The target was an Immunity protein 63 domain-containing protein from Paenibacillus, possibly just one domain of it: MKNKNYYELFPGVLTKGYSNAESVYIEDDLFVFLRPAIKNGYEPFESFNRFEIPKENWVQIISGFVIIREYLYNHQTTELAEYIQPHFKTQTESFLKKYLKNRVLIDEIINDLITWIEEQLITNECITLIGL

The starting design was a 70-residue minibinder: MEILKKLEKKVKDAEENDPSEEELQKLYDDLVKLRDELWDKYKNDPEFKKRAKKIAERYHAIWFAFRASQ

Predicted structure:
Amino acid sequence: MKNKNYYELFPGVLTKGYSNAESVYIEDDLFVFLRPAIKNGYEPFESFNRFEIPKENWVQIISGFVIIREYLYNHQTTELAEYIQPHFKTQTESFLKKYLKNRVLIDEIINDLITWIEEQLITNECITLIGL
Amino acid sequence: MEILKKLEKKVKDAEENDPSEEELQKLYDDLVKLRDELWDKYKNDPEFKKRAKKIAERYHAIWFAFRASQ
């Protein structure tokens, strides 16, 4: 029973089921930080879908990840909350307060993800994003 | 489409009843099962896609409110 990692990134086109050994998994709490960059770099992104996101879109998505890292590094919490902003400002600020105690760890995880994405795109034309 | 209707009711109940972490994890598992079992069968059905997208969005809103309150 698989239920811990809410988003899967598979290198290449997914031709089999889910939960692949080659994939990187991003928990939902961390994905909150990444979602706006993904949406901005890949406009068709939406909930409950499977997206074969091309290499060129990943270049733009990674640029968004760098902006998020800058907000984290510079303690620009208001700008980050606005970037993430869904529907509830107070809830977003509460969410961020808990996570931003660990800025360095979150930044390191995003950097590791960028490195992994760049490595996979040497030999793959896309990375498939799967989630709810 | 009865599975989808059942999950829509479960999401509505969760919106109304301050769910526990365990209840949210079970609902997540049910939604993942819906995706894994039915996506390939119904991916070209606009009604399925619209409803599935909507319940996933509603789930994420509930989950985010829960996580923000912790």

The binder laid its second and third helices across a site with two hydrophobic regions. One centred on the target's loop residue Phe48 and its C-terminal Leu132, with Tyr18 nearby. The other was a helical surface carrying the target's Val32, Gln91, Thr92 and Phe95, bordered by Asp28, Asp29 and Lys98.

All structures and binding effects here were predicted by computation, with no experimental measurement. Each variant was compared with its parent, the best design up to that point.

## Variant 1: positions 35 and 68

With histidine in place of the binder's Arg35 (helix 2) and glutamate in place of Ala68 (helix 3), the design was predicted to bind worse. Arg35 had lain against the target's Tyr18, Phe48 and Leu132, and Ala68 against Gln91 and Phe95. The variant could not be placed reliably. A stiff imidazole may have fitted poorly, or a carboxylate may have been unwelcome beside Phe95.

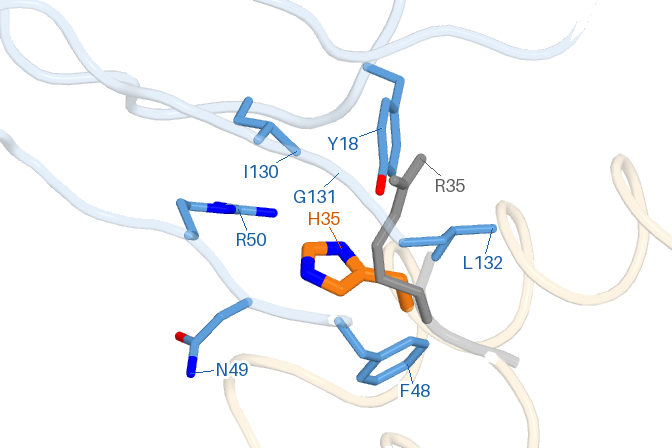
Histidine replacing binder Arg35 near target Tyr18, Phe48 and Leu132, with the old side chain gray, the new one orange and target residues blue. In every panel, a dashed line is a polar contact in that particular model; the text follows the consensus of the predictions, so the two can differ.

## Variant 2: position 34

Phenylalanine in place of Leu34, on the binder's second helix, left predicted affinity about the same. Both side chains packed against the target's Phe48, while binder Arg35 lost touch with Tyr18. The position apparently had room for a ring but gained nothing from it.

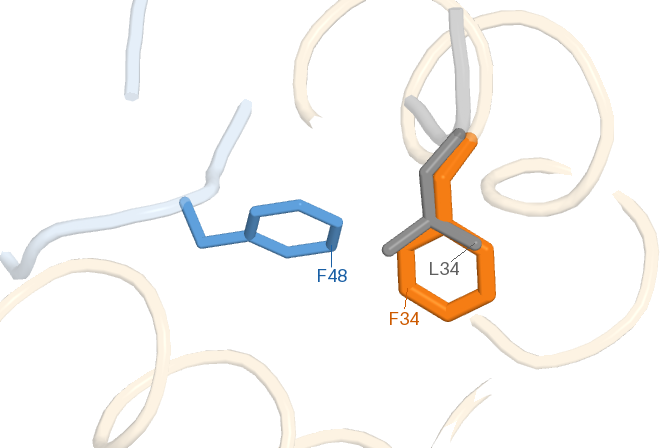
Phenylalanine replacing binder Leu34 beside target Phe48.

## Variant 3: positions 40 and 52

Asparagine in place of Asp40 (helix 2), together with glycine in place of Ala52 (helix 3), ranked worse. Binder Asp40 had only grazed the target's Arg50, whereas Ala52 had rested on its Phe48. No dependable binding mode emerged. Glycine removes a packing methyl group and tends to loosen helices, but losing the negative charge near Arg50 could also have mattered.

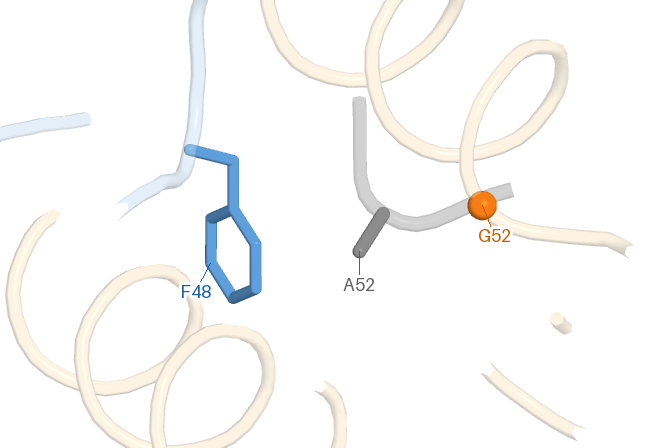
Glycine replacing binder Ala52 near target Phe48, with the variant overlaid on the parent's pose.

## Variant 4: positions 64 and 67

Predicted affinity fell with isoleucine in place of Phe64 and phenylalanine in place of Arg67, both on the binder's third helix. Phe64 had covered the target's Val32, Gln91, Thr92 and Phe95. Arg67 had formed a salt bridge with Asp29, leaned on Phe95 and made a backbone hydrogen bond with Lys98. The variant's placement was uncertain, plausibly because it gave up both a broad ring and a charge pair.

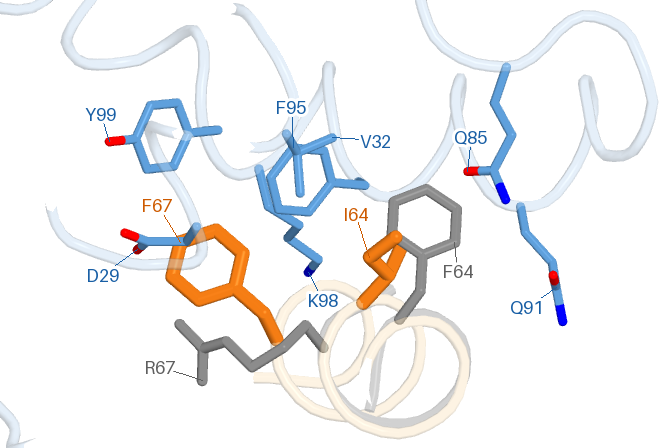
Isoleucine and phenylalanine replacing binder Phe64 and Arg67 near target Asp29, Val32 and Phe95.

## Variant 5: positions 28 and 52

The binder took phenylalanine in place of Tyr28 (helix 2) and isoleucine in place of Ala52 (helix 3), and ranked worse. The original residues had touched the target's Leu132 and Phe48, respectively. Phenylalanine removed only a hydroxyl, while isoleucine added branched bulk where a methyl group had fitted. Crowding seemed the likelier explanation, though there was no trustworthy model of the complex to confirm it.

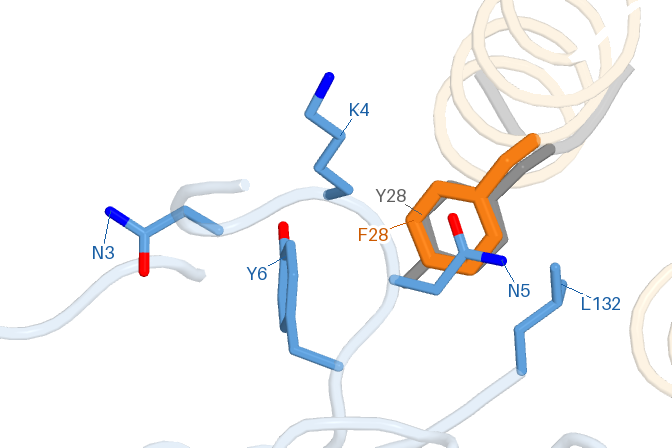
Phenylalanine replacing binder Tyr28 near target Asn5, Tyr6 and Leu132.

## Variant 6: positions 36 and 70

Leucine in place of Asp36 (helix 2) and phenylalanine in place of the binder's last residue, Gln70, made predicted affinity fall sharply. Asp36 had sat against the target's Tyr18, and Gln70 had scarcely reached Lys98. Both substitutions made peripheral polar positions greasy, perhaps without burying them. The binder's position became unclear, and those modest original contacts did not explain so large a loss.

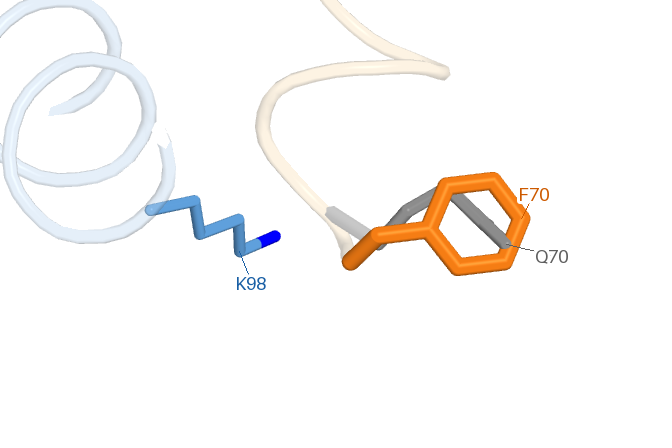
Phenylalanine replacing binder Gln70 near target Lys98.

## Variant 7: positions 28 and 60

A variant carrying phenylalanine in place of Tyr28 (helix 2) and leucine in place of His60 (helix 3) was predicted to bind worse. Both binder residues had packed on the target's Leu132, and His60 had also hydrogen-bonded to its backbone. Leucine cannot make that bond, which may explain why no convincing complex was found, although the two substitutions were not separated.

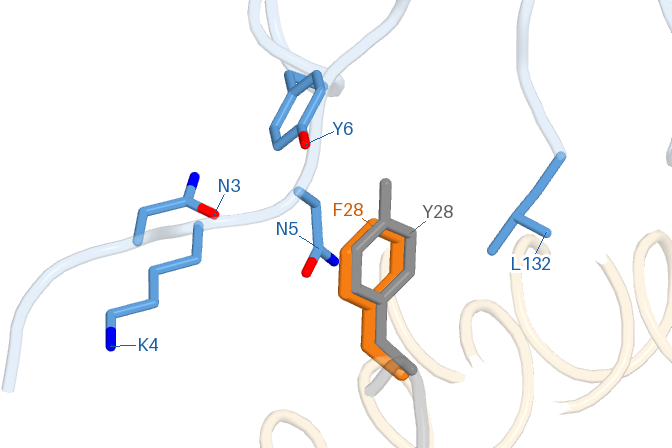
Phenylalanine replacing binder Tyr28 beside target Leu132 and the segment from Asn3 to Tyr6.

## Variant 8: positions 64 and 67

Glutamine in place of Phe64 and aspartate in place of Arg67, in the binder's third helix, ranked worse. The docking was again unresolved. In the parent's arrangement, a polar amide would have faced the target's Val32 and Phe95, and a negative charge would have replaced the salt-bridge partner of Asp29. Either could have been costly.

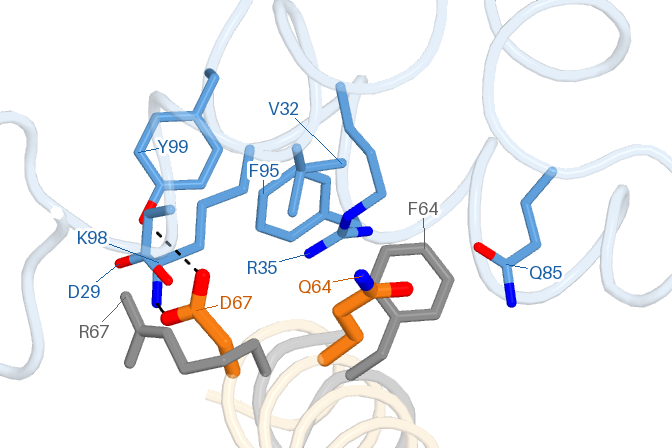
Glutamine and aspartate replacing binder Phe64 and Arg67 near target Asp29, Val32 and Phe95.

## Variant 9: position 61

With glutamate in place of Ala61 on helix 3, the binder ranked about level with its parent. Alanine had made no consistent contact, and the longer glutamate reached the target's Phe88. Binder Arg67 added packing on Asp29 and Gln70 a backbone hydrogen bond with Lys98, but Arg35 left Tyr18 and Ala68 left Gln91. These gains and losses may simply have cancelled.

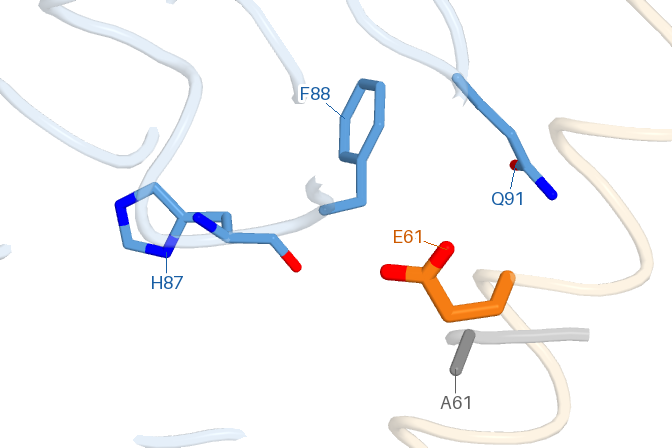
Glutamate replacing binder Ala61 near target His87, Phe88 and Gln91.

## Variant 10: position 28

Predicted affinity was essentially unchanged by serine in place of Tyr28 on helix 2. The binder traded ring packing on the target's Leu132 for a hydrogen bond to Asn5, and its Arg35 slipped off Tyr18. The ring thus appeared dispensable, at least when a small polar residue found another partner.

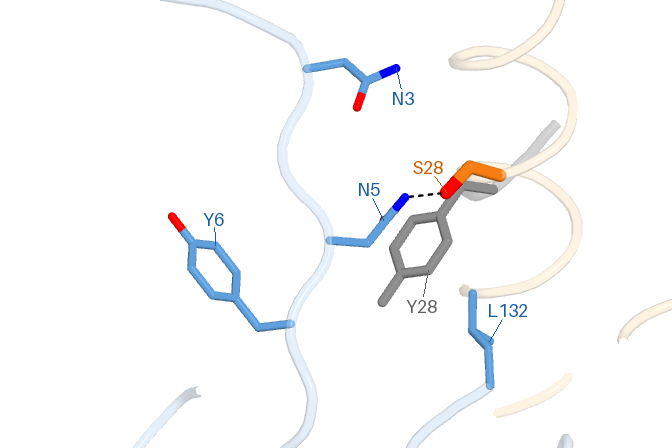
Serine replacing binder Tyr28 near target Asn5 and Leu132.

## Variant 11: positions 36 and 57

Combining tyrosine in place of Asp36 (helix 2) with phenylalanine in place of Glu57 (helix 3) gave a binder predicted to bind far worse. Asp36 had contacted the target's Tyr18, and Glu57 had just brushed Ser47. The model gave no firm orientation for the variant. Large rings may have suited these edge positions less well than acids, but neither could be blamed individually.

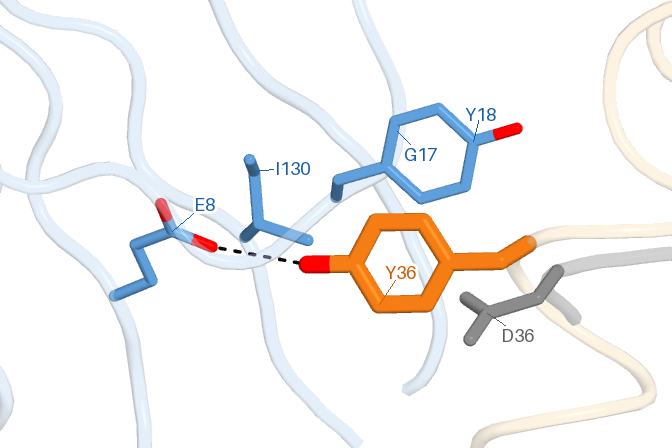
Tyrosine replacing binder Asp36 near target Glu8, Tyr18 and Ile130.

## Variant 12: position 57

Aspartate in place of Glu57, on the binder's third helix, ranked better. Where glutamate had hardly met the target's Ser47, aspartate hydrogen-bonded to it. The shorter side chain probably held the same carboxylate at a more suitable distance, with less flexibility to give up. The gain came despite losing the salt bridge from binder Lys53 to target Glu46, and this variant became the parent.

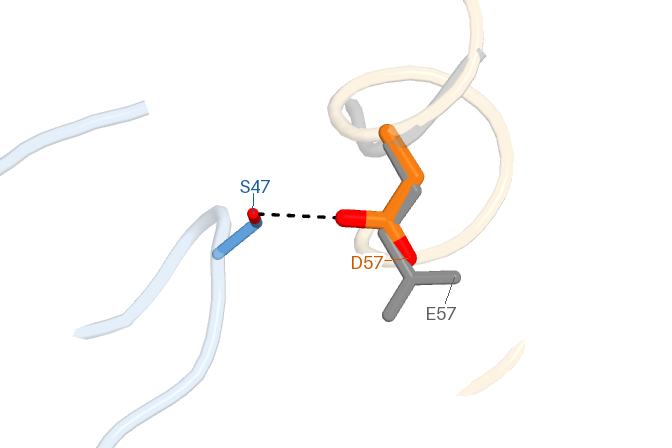
Aspartate replacing binder Glu57 beside target Ser47.

## Variant 13: positions 31 and 32

With isoleucine in place of Leu31 and lysine in place of Val32, both on the binder's second helix, predicted affinity rose. Each original residue had touched only the target's Leu132. Isoleucine now bridged Leu132 and Phe48, while lysine kept the Leu132 packing and hydrogen-bonded to Tyr6, as a long aliphatic chain with a polar tip can. Binder Asp36 lost its contact with Tyr18. Either substitution might have supplied the gain, and both were carried forward.

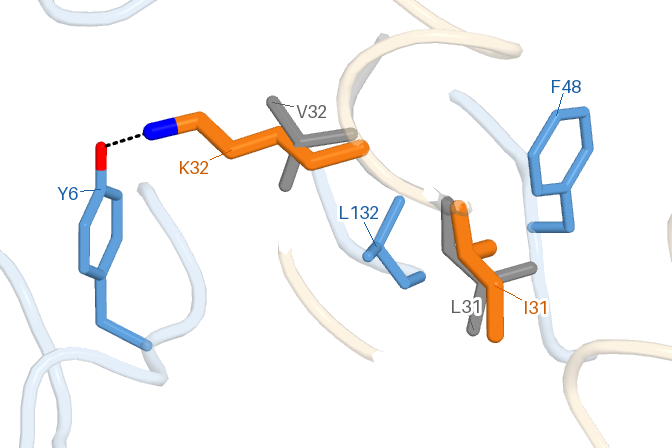
Isoleucine and lysine replacing binder Leu31 and Val32 near target Tyr6, Phe48 and Leu132.

## Variant 14: position 52

Threonine in place of Ala52 on helix 3 ranked far worse. It still packed on the target's Phe48, and the binder even gained a salt bridge from Asp40 to Arg50 and a contact from Ala56 to Ser47. The contacts therefore did not account for the drop. A branched, polar side chain may have strained this helical position, which would fit a preference for alanine over the glycine and isoleucine tried earlier in pairs.

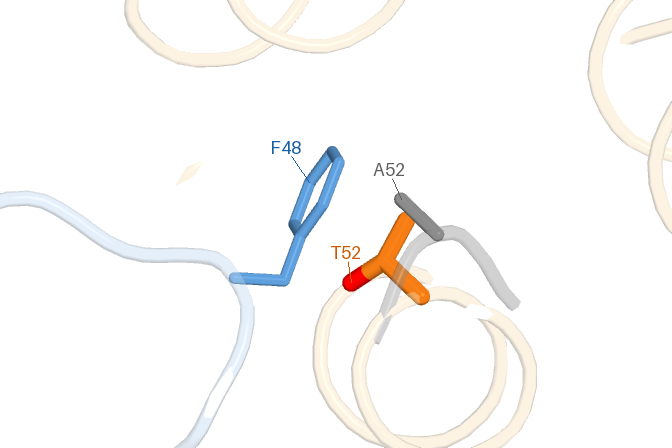
Threonine replacing binder Ala52 against target Phe48.

## Variant 15: positions 49 and 67

Predicted affinity fell steeply with glutamine in place of Lys49 and leucine in place of Arg67, both on helix 3. Binder position 49 stayed at the fringe of the interface. Leucine still touched the target's Asp29 and Phe95, but the salt bridge and the hydrogen bonds with Lys98 and Tyr99 were gone. Binder Trp63 also came away from target Asp29 and Val32, and binder Arg35 from Tyr18. Removing the arginine was the likelier cause, though it was not tested alone.

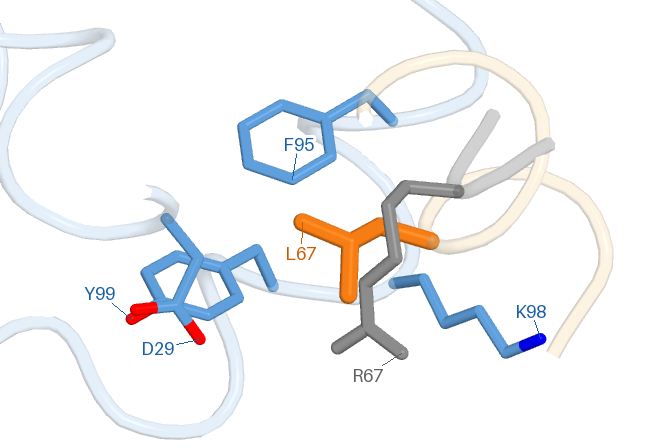
Leucine replacing binder Arg67 near target Asp29, Phe95, Lys98 and Tyr99.

## Variant 16: positions 60 and 67

Methionine in place of His60 and tyrosine in place of Arg67, on the binder's third helix, ranked far worse. In this parent, His60 had hydrogen-bonded to the target's Tyr7 as well as the Leu132 backbone. Methionine is a poor hydrogen-bonding partner, and tyrosine offers Asp29 no positive charge. Losing both polar anchors may explain why the variant found no well-defined pose.

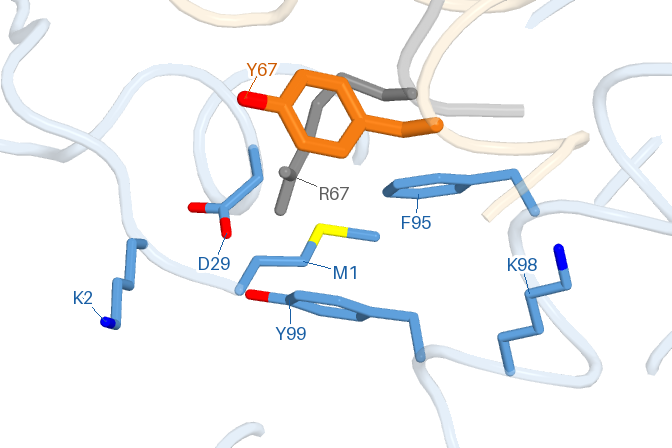
Tyrosine replacing binder Arg67 near target Asp29, Phe95, Lys98 and Tyr99.

## Variant 17: positions 35 and 65

With glutamine in place of Arg35 (helix 2) and proline in place of Ala65 (helix 3), the binder was predicted to bind better. Glutamine gave up the target's Tyr18 but kept Phe48 and Leu132, packed on Gly131, and hydrogen-bonded to the backbones of Asn49 and Gly131. Its flexible amide may have reached groups that the earlier histidine could not. Proline settled against target Gln91, which alanine had only skimmed. Proline usually disrupts helices, but was perhaps tolerated so near the chain's end.

Elsewhere, binder Asp36 regained Tyr18 and Asp40 formed a salt bridge with Arg50, while Ala56 lost target Phe48 and His60 its bond to Tyr7. The two substitutions passed into the new parent together, their separate contributions unknown.

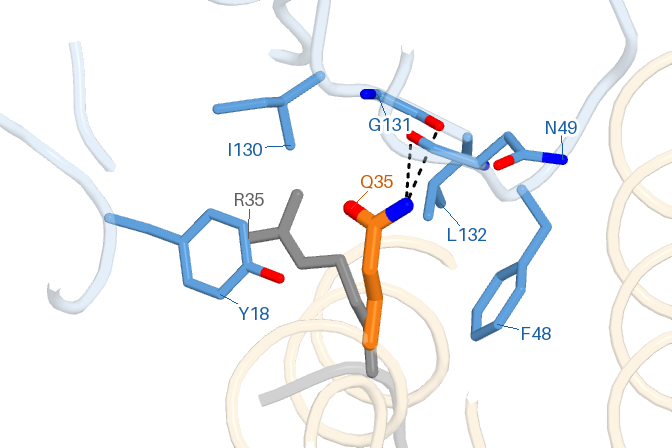
Glutamine replacing binder Arg35 among target Tyr18, Phe48, Asn49, Gly131 and Leu132.

## Variant 18: position 57

Tyrosine in place of Asp57 on helix 3 ranked worse. The hydrogen bond to the target's Ser47 gave way to a glancing contact. Binder Lys53 recovered its salt bridge with Glu46, and Ala56 its packing on target Phe48, but these did not compensate. Together with the glutamate and phenylalanine seen here earlier, this suggested that Ser47 was best met by a short hydrogen-bond acceptor.

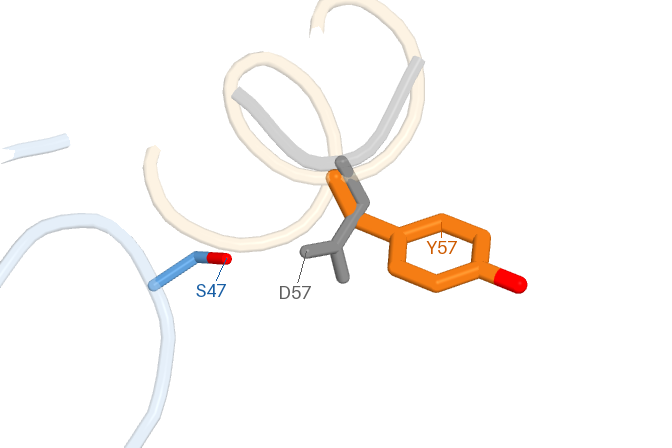
Tyrosine replacing binder Asp57 near target Ser47.

## The final design

The best design was variant 17, with Ile31, Lys32, Gln35, Asp57 and Pro65. It ranked far better than the start, and its interface was predicted with confidence: MEILKKLEKKVKDAEENDPSEEELQKLYDDIKKLQDELWDKYKNDPEFKKRAKKIADRYHAIWFPFRASQ

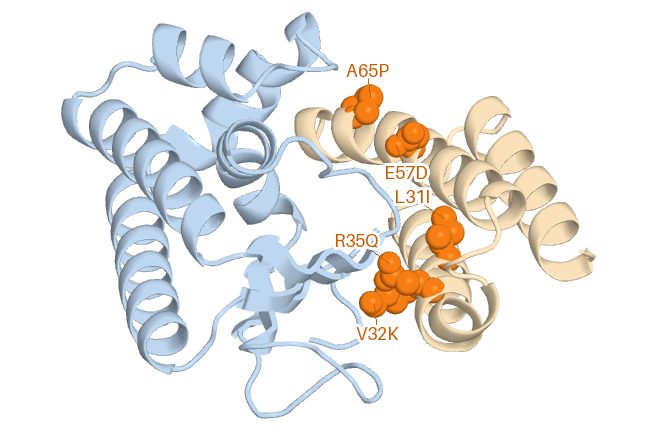
The final complex, with the target pale blue, the binder pale orange and the side chains that differ from the start as orange spheres.

## What the predictions favored

The predictions favored a hydrophobic collar around the target's Phe48, supplied by binder Ile31, Leu34, Trp39, Phe48 and Ala52. Position 34 also accepted an aromatic ring, whereas 52 did best as alanine. Around target Leu132, they favored side chains that combined packing with polar groups: Lys32, Gln35 and His60, the last two bonding to target backbone. Position 28 accepted tyrosine or serine, and 57 preferred a short carboxylate facing Ser47.

On the target's helical surface, the favored arrangement was binder Trp63 and Phe64 over Val32 and its neighbours, compact Pro65 and Ala68 against Gln91, and Arg67 paired with Asp29. Every variant replacing His60, Phe64 or Arg67 ranked worse, as did those with a hydrophobic or aromatic residue at 36, although each carried a second substitution. The clearest things to avoid, from single substitutions, were threonine at 52 and tyrosine at 57. Added hydrophobic bulk at the rim brought no predicted benefit, while well-placed hydrogen bonds accompanied each improvement.